Shaping a nanobody against a TusA family sulfurtransferase

How does a binder grip a surface where exposed strand backbone and oily side chains lie among acids and bases? Every polar group it covers gives up water and needs a suitable partner in return. That is the problem posed by this site on a TusA family sulfurtransferase from Pseudomonadota. All structures and outcomes here come from computation, and none has been measured.

The target: MSRRPPSSDDPPAPSGADSPASVEVDQTLDVRSLMCPMPVLKAKVALADLAAGQVLRVLATDPHSVADFEAFCDKTGHELLSSRQNDDVFEFILRRHA

The starting nanobody: QVQLVESGGGVVQPGRSLRLSCAASGFTFIHHLSGWYRQAPGKQRELVASIMGIKGRTNYADSVKGRFTISRDNSKNTMYLQMNSLKPEDTAVYYCATYILDESKNRVEEHWGQGTQVTVSS

In silico complex, binder last:
Amino acid sequence: MSRRPPSSDDPPAPSGADSPASVEVDQTLDVRSLMCPMPVLKAKVALADLAAGQVLRVLATDPHSVADFEAFCDKTGHELLSSRQNDDVFEFILRRHA
Amino acid sequence: QVQLVESGGGVVQPGRSLRLSCAASGFTFIHHLSGWYRQAPGKQRELVASIMGIKGRTNYADSVKGRFTISRDNSKNTMYLQMNSLKPEDTAVYYCATYILDESKNRVEEHWGQGTQVTVSS
Repeated sequence: MSRRPPSSDDPPAPSGADSPASVEVDQTLDVRSLMCPMPVLKAKVALADLAAGQVLRVLATDPHSVADFEAFCDKTGHELLSSRQNDDVFEFILRRHA
Repeated sequence: QVQLVESGGGVVQPGRSLRLSCAASGFTFIHHLSGWYRQAPGKQRELVASIMGIKGRTNYADSVKGRFTISRDNSKNTMYLQMNSLKPEDTAVYYCATYILDESKNRVEEHWGQGTQVTVSS
């Protein structure tokens, strides 16, 4: 069973009964104003409190966070679902691995 | 409005190649985990390949490593799957998909294309 998409592994209902599959953001972590390595360290702690497949939203202002979260997810197996910037705020959407 | 449109499927002989395309509107691939999935008759949908981030980090299913290549052209906002050395086992409907946060609902939504058929037969 695929674990990459949010919980929409539902081929018997093609396109999931008229609405996109979706999963709630389970926690938002605000680490704005913190510098490397603190955003990733706090995200690691937050993810440990989540169940497999749950979703963490992270808000940061340190621009090193973009590369740091990509590397963190690569190393740990957590999925980086989104990595966006609006003004000085970086937003990461992470899904805890199984 | 998010849209994903696949193209490039068809019927080919084993050992041949196909290139699938996924044109996107309403979002940009560089910011969202996106990928190709496939579903053969009677089987569960499986990840084939994914791509994420500015560096374009990729991931592949073991069954396609070395034969398939995912890529994207950010200027055309299009994601590709180059499928080489095709085998009958690759016969499936191929879908492109992406994950997008809907901030108003605080939910991550999964968006899929309509699918394109790939048939590999001798």

Residues are numbered sequentially along each chain, not by an antibody scheme. At the start, the binder's CDR1 loop pairs with the backbone of target Leu81 and Ser83, CDR2 reaches target Leu80 and Asp74, and CDR3 runs along target Ala21 to Val25. Each round mutates the template, meaning the best nanobody so far.

1. What does Glu103→Arg do in CDR3, where the glutamate forms a salt bridge with target Arg57 but lies near target Glu91? The mutation is predicted to be beneficial and joins the template. The pose shifts, and arginine pairs with Glu91, although it approaches target Arg57 and Arg84. Removing an acid from beside Glu91 may be what counts.

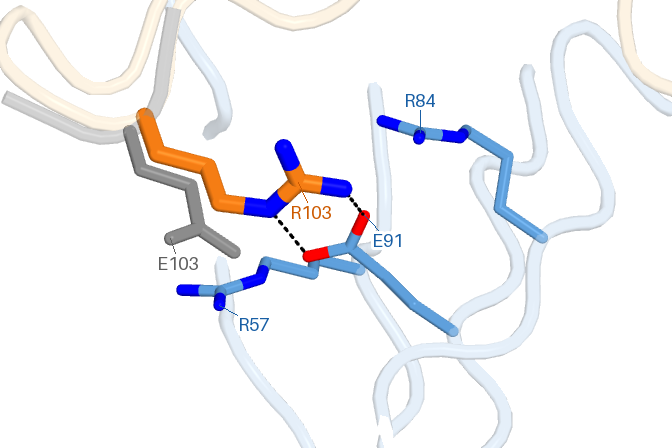
Glu103→Arg, with the old side chain gray, the new one orange, and target Arg57, Arg84 and Glu91 blue. Dashes in these pictures mark polar contacts in a single prediction; the text counts only contacts that most of the models share.

2. Leu101 in CDR3 rests against target Ile93, so what follows from Leu101→Phe? The prediction is strongly beneficial, and phenylalanine is carried forward. Its ring keeps Ile93 and also reaches target Val25, Arg57 and Glu91, probably covering a patch that leucine cannot span.

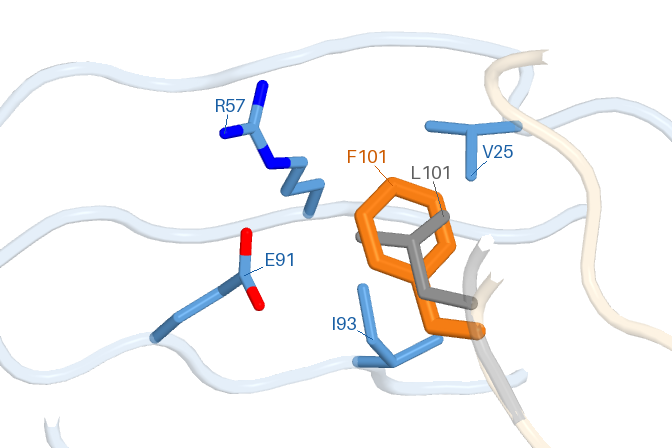
Leu101→Phe with target Val25, Arg57, Glu91 and Ile93.

3. What if Phe101→Asp puts an acid in place of the ring touching those four residues? This is predicted to be strongly deleterious. Aspartate hydrogen-bonds to target Ser82 and pairs with target Arg84, but keeps only Ile93 of the ring's packing partners and brings its charge near Glu91. The polar gains apparently cannot repay the lost coverage.

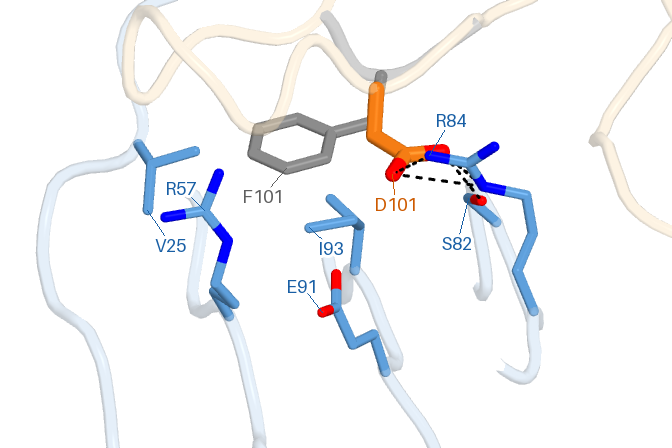
Phe101→Asp with target Ser82, Arg84, Glu91 and Ile93.

4. With Phe101 in place, how does Arg103→Glu fare, given that the arginine pairs with target Glu91? The reversal is predicted to be deleterious. Glutamate recovers its salt bridge with target Arg57, yet the result again suggests that an acid suits this mixed-charge neighborhood less well.

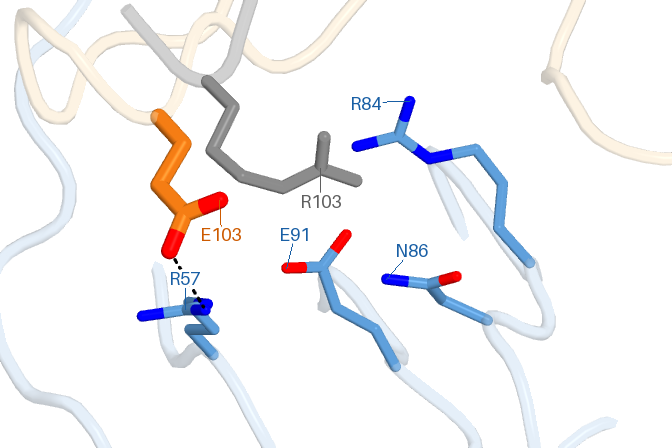
Arg103→Glu with target Arg57, Arg84, Asn86 and Glu91.

5. In CDR2, the backbone of Ile54 bonds to target Glu70, and the binder's own Arg57 pairs with target Asp74. What happens with Ile54→Glu and Arg57→Gly together? The pair is predicted to be neutral, so the template stands. The backbone bond survives, while glycine makes no lasting contact. This salt bridge may contribute little, unless the mutations offset each other.

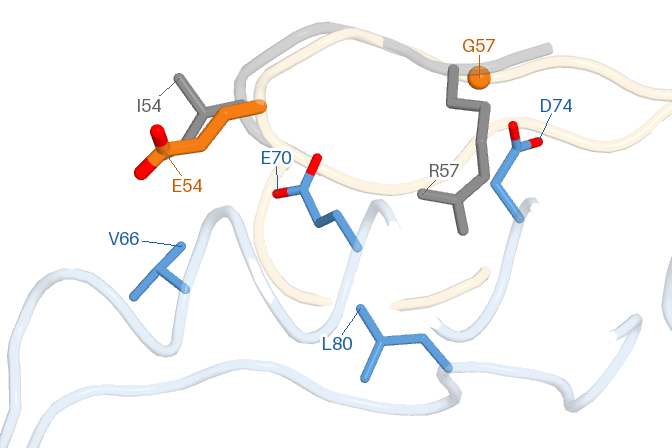
Ile54→Glu and Arg57→Gly with target Glu70 and Asp74.

6. In CDR3, Asn106 lies against target Val25, while Arg107 hydrogen-bonds to target Ser22 and lies along Ser22 to Glu24. What of Asn106→Arg with Arg107→Met? Together they are predicted to be strongly deleterious. Position 106 keeps its backbone bond to Val25 but no longer packs there, and methionine retains the packing without the Ser22 bonds. Either loss could be responsible.

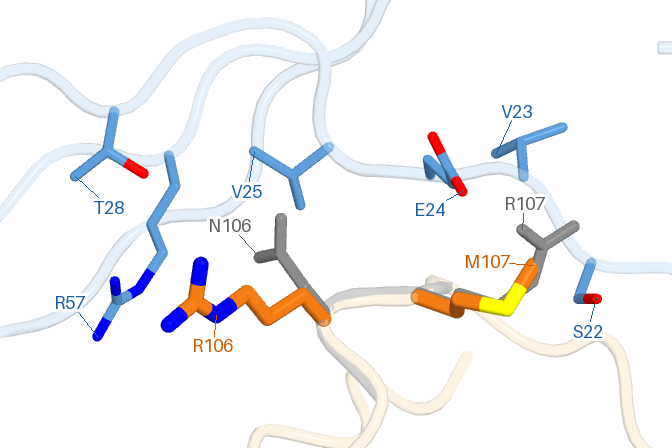
Asn106→Arg and Arg107→Met with target Ser22 through Val25.

7. Gly53 in CDR2 only grazes target Glu70; what does Gly53→Lys bring? A deleterious effect is predicted, even though lysine touches target Ser83 and hydrogen-bonds to it. The contacts do not explain this. Perhaps the loop needs glycine's backbone freedom.

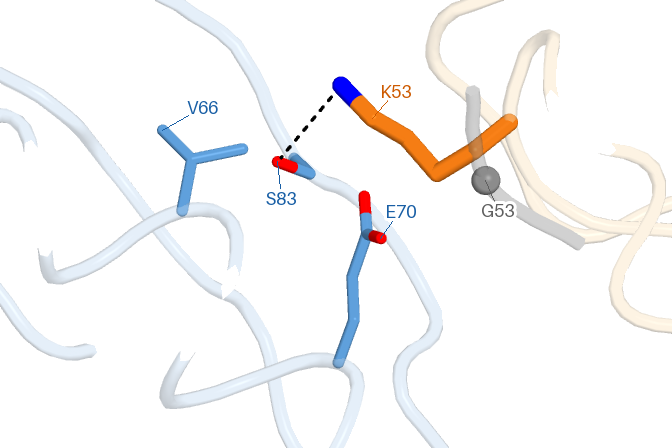
Gly53→Lys with target Val66, Glu70 and Ser83.

8. In CDR3, Lys105 has no regular partner, while Glu110 pairs with target Arg3 and bonds to the backbone of target Ala21. How do Lys105→Arg and Glu110→Leu fare? They are predicted to be beneficial, and both enter the template. Arg105 merely brushes target Ser22, while leucine keeps the backbone bond and meets target Pro14. The pose shifts, bringing binder Val108 against target Val55 and Ile93. Added nonpolar contact is a plausible cause, though neither mutation can be credited alone.

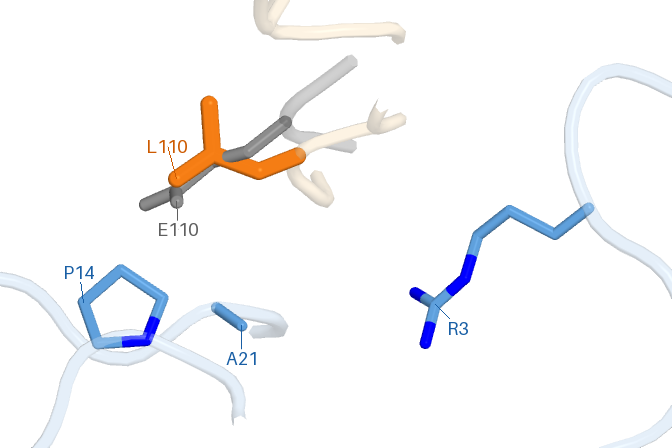
Glu110→Leu with target Arg3, Pro14 and Ala21.

9. Val108 now sits against target Val55, Leu81 and Ile93, its backbone paired with target Val23. What does one more carbon do in Val108→Leu? It is predicted to be deleterious. Leucine keeps the backbone bond but trades Val55 for packing against Val23, and binder Tyr99 loses its hydrogen bond to target Arg95. The compact valine seems the closer fit.

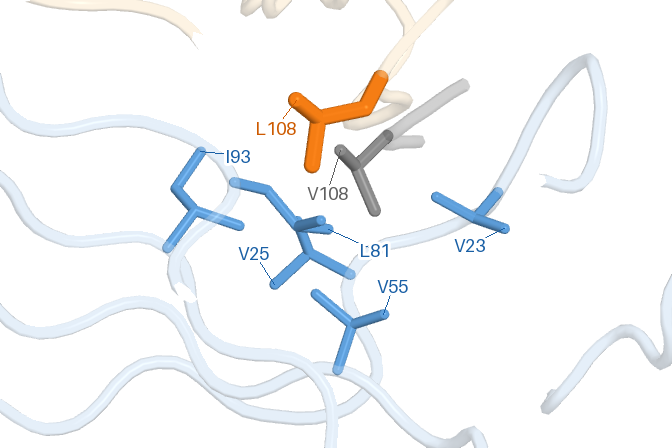
Val108→Leu with target Val23, Val55, Leu81 and Ile93.

10. What comes of Met52→Thr in CDR2, where methionine lies across target Leu80 and Ser82? The computed effect is deleterious. Threonine exchanges that packing for a hydrogen bond to the Leu80 backbone, the pose shifts, and binder Val108 leaves target Ile93. A short polar group probably cannot replace methionine's reach.

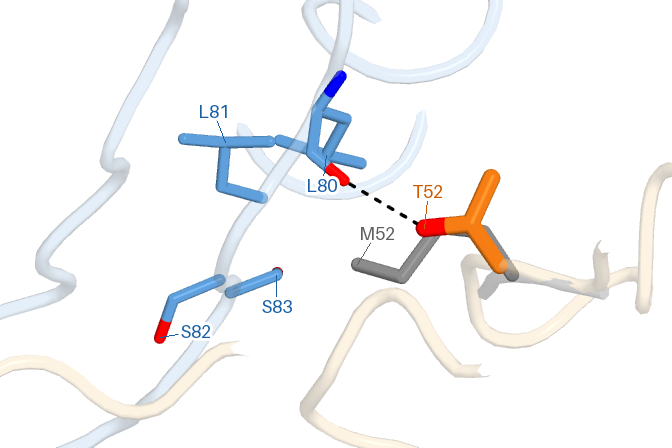
Met52→Thr with target Leu80 through Ser83.

11. Phe101 covers target Val25, Arg57, Glu91 and Ile93, so how does another ring compare in Phe101→His? The swap is predicted to be deleterious. Histidine keeps Arg57 and Ile93 and hydrogen-bonds to Glu91, but loses Val25, while binder Val108 loses its nonpolar contacts. This patch appears to prefer a larger, oilier ring.

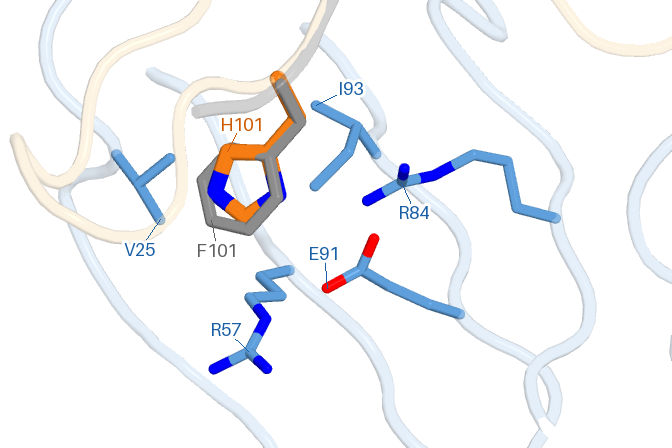
Phe101→His with target Val25, Arg57, Glu91 and Ile93.

12. His32 in CDR1 leans on target Arg84, and Arg107 in CDR3 bonds to target Ser22 while touching Val23 and Glu24. What do His32→Asp and Arg107→Tyr do? The combination is predicted to be deleterious. In a shifted pose, aspartate pairs with Arg84 and bonds to target Ser82, but tyrosine retains only Glu24. Losing the Ser22 bonds echoes round 6, although neither round isolates position 107.

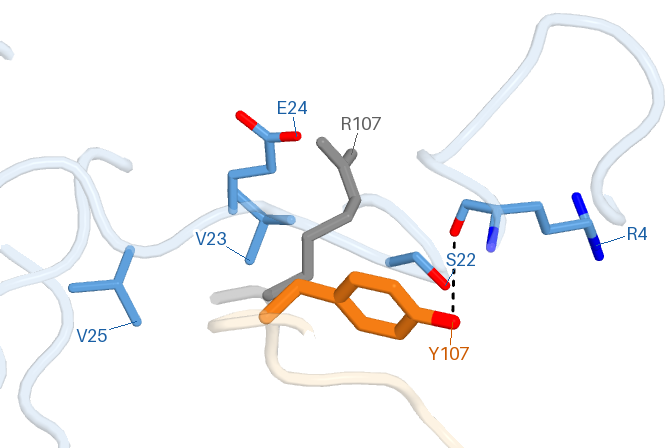
Arg107→Tyr with target Ser22, Val23 and Glu24.

13. What about Tyr99→Lys in CDR3, where tyrosine touches target Leu81 and Arg95 and hydrogen-bonds to the latter? The prediction is neutral, and tyrosine stays. Lysine only skims target Ser19, Pro20, Glu79 and Leu81, suggesting that the ring's contacts are dispensable.

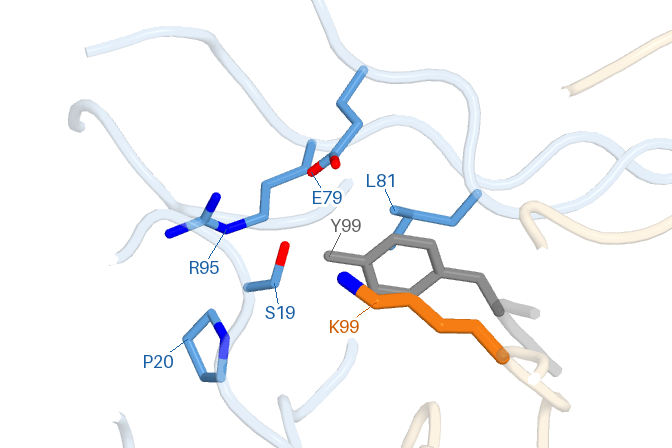
Tyr99→Lys with target Ser19, Pro20, Glu79, Leu81 and Arg95.

14. How does Phe101→Asp fare in the present template, where the ring still covers target Val25, Arg57, Glu91 and Ile93? It is predicted to be deleterious here too. The pose shifts, and aspartate again bonds to target Ser82 and Arg84 while sitting near Glu91. Lost packing and charge repulsion remain the likely costs.

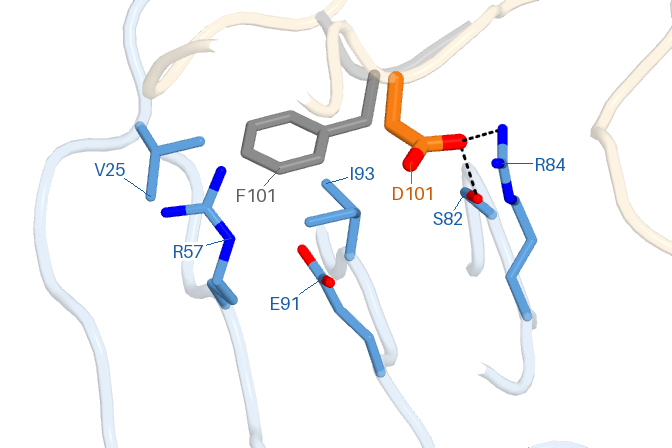
Phe101→Asp with target Val25, Ser82, Arg84 and Glu91.

15. What if Tyr99→Arg replaces the ring lying on target Leu81 and Arg95? The mutation is predicted to be neutral and is not kept. Arginine bonds instead to the backbone of target Ser19 and Pro20. Three side chains with different contacts fare alike, so this position seems tolerant.

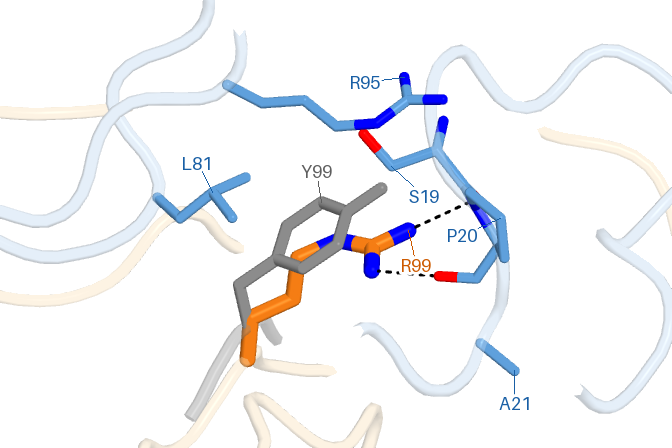
Tyr99→Arg with target Ser19, Pro20, Leu81 and Arg95.

16. In CDR3, Arg103 pairs with target Glu91 near target Arg57, and Glu109 hydrogen-bonds to target Ser22. Where do Arg103→His and Glu109→Phe lead? The predicted effect is neutral, leaving the template unchanged. The pose shifts, histidine just grazes Arg57, and phenylalanine rests on Ser22 without the bond. Avoiding an acid at 103 may matter more than the salt bridge, though the second mutation could mask a loss.

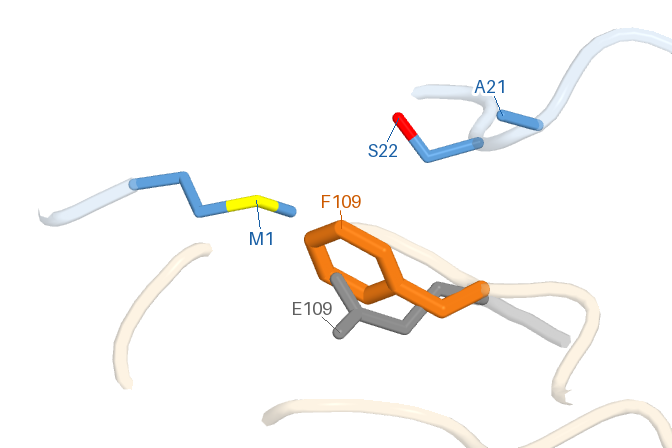
Glu109→Phe with target Met1, Ala21 and Ser22.

17. Binder Arg57 pairs with target Asp74, and Val108 contacts target Val55, Leu81 and Ile93. What results from Arg57→Lys with Val108→Leu? The two are predicted to be deleterious. Lysine preserves the salt bridge, but leucine again loses Val55, and binder Tyr99 loses its bond to target Arg95. Given round 9, leucine is the likelier cause.

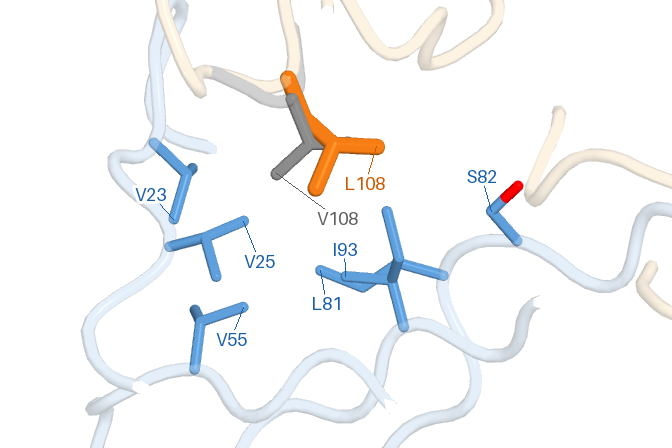
Val108→Leu with target Val55, Leu81 and Ile93.

The best design is the template from round 8, carrying Leu101→Phe, Glu103→Arg, Lys105→Arg and Glu110→Leu. Together these are predicted to be strongly beneficial relative to the start, and the interface is modelled with confidence.

Its sequence: QVQLVESGGGVVQPGRSLRLSCAASGFTFIHHLSGWYRQAPGKQRELVASIMGIKGRTNYADSVKGRFTISRDNSKNTMYLQMNSLKPEDTAVYYCATYIFDRSRNRVELHWGQGTQVTVSS

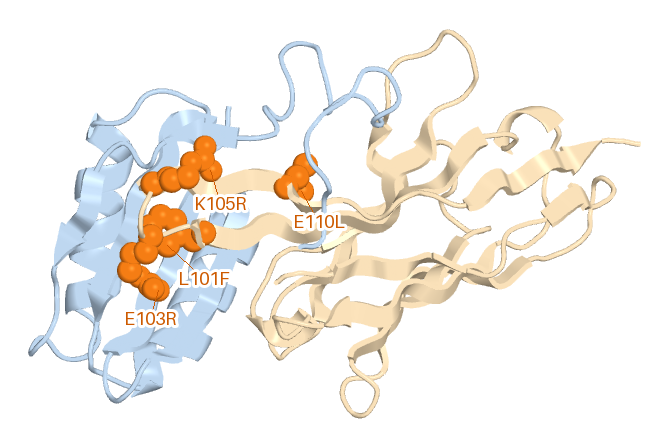
The final complex, with the target pale blue, the binder pale orange and side chains that differ from the start as orange spheres.

What, then, does this target want? The predictions favor a binder that pairs with its backbone in two places: His31 and Leu33 against target Ser83 and Leu81, and positions 106, 108 and 110 against target Val25, Val23 and Ala21. On that frame they favor well-fitted nonpolar side chains, above all phenylalanine at 101, along with valine at 108 and methionine at 52. They also favor glycine at 53 and arginine over glutamate at 103. Support for keeping Asn106 and Arg107, and for Arg105 with Leu110, comes only from paired mutations.

Binder position 99 appears tolerant, as do 54, 57 and 109 in the combinations tried. The predictions argue against acids at 101 and 103, leucine at 108, and giving up close packing at 52 or 101 to gain a hydrogen bond or salt bridge.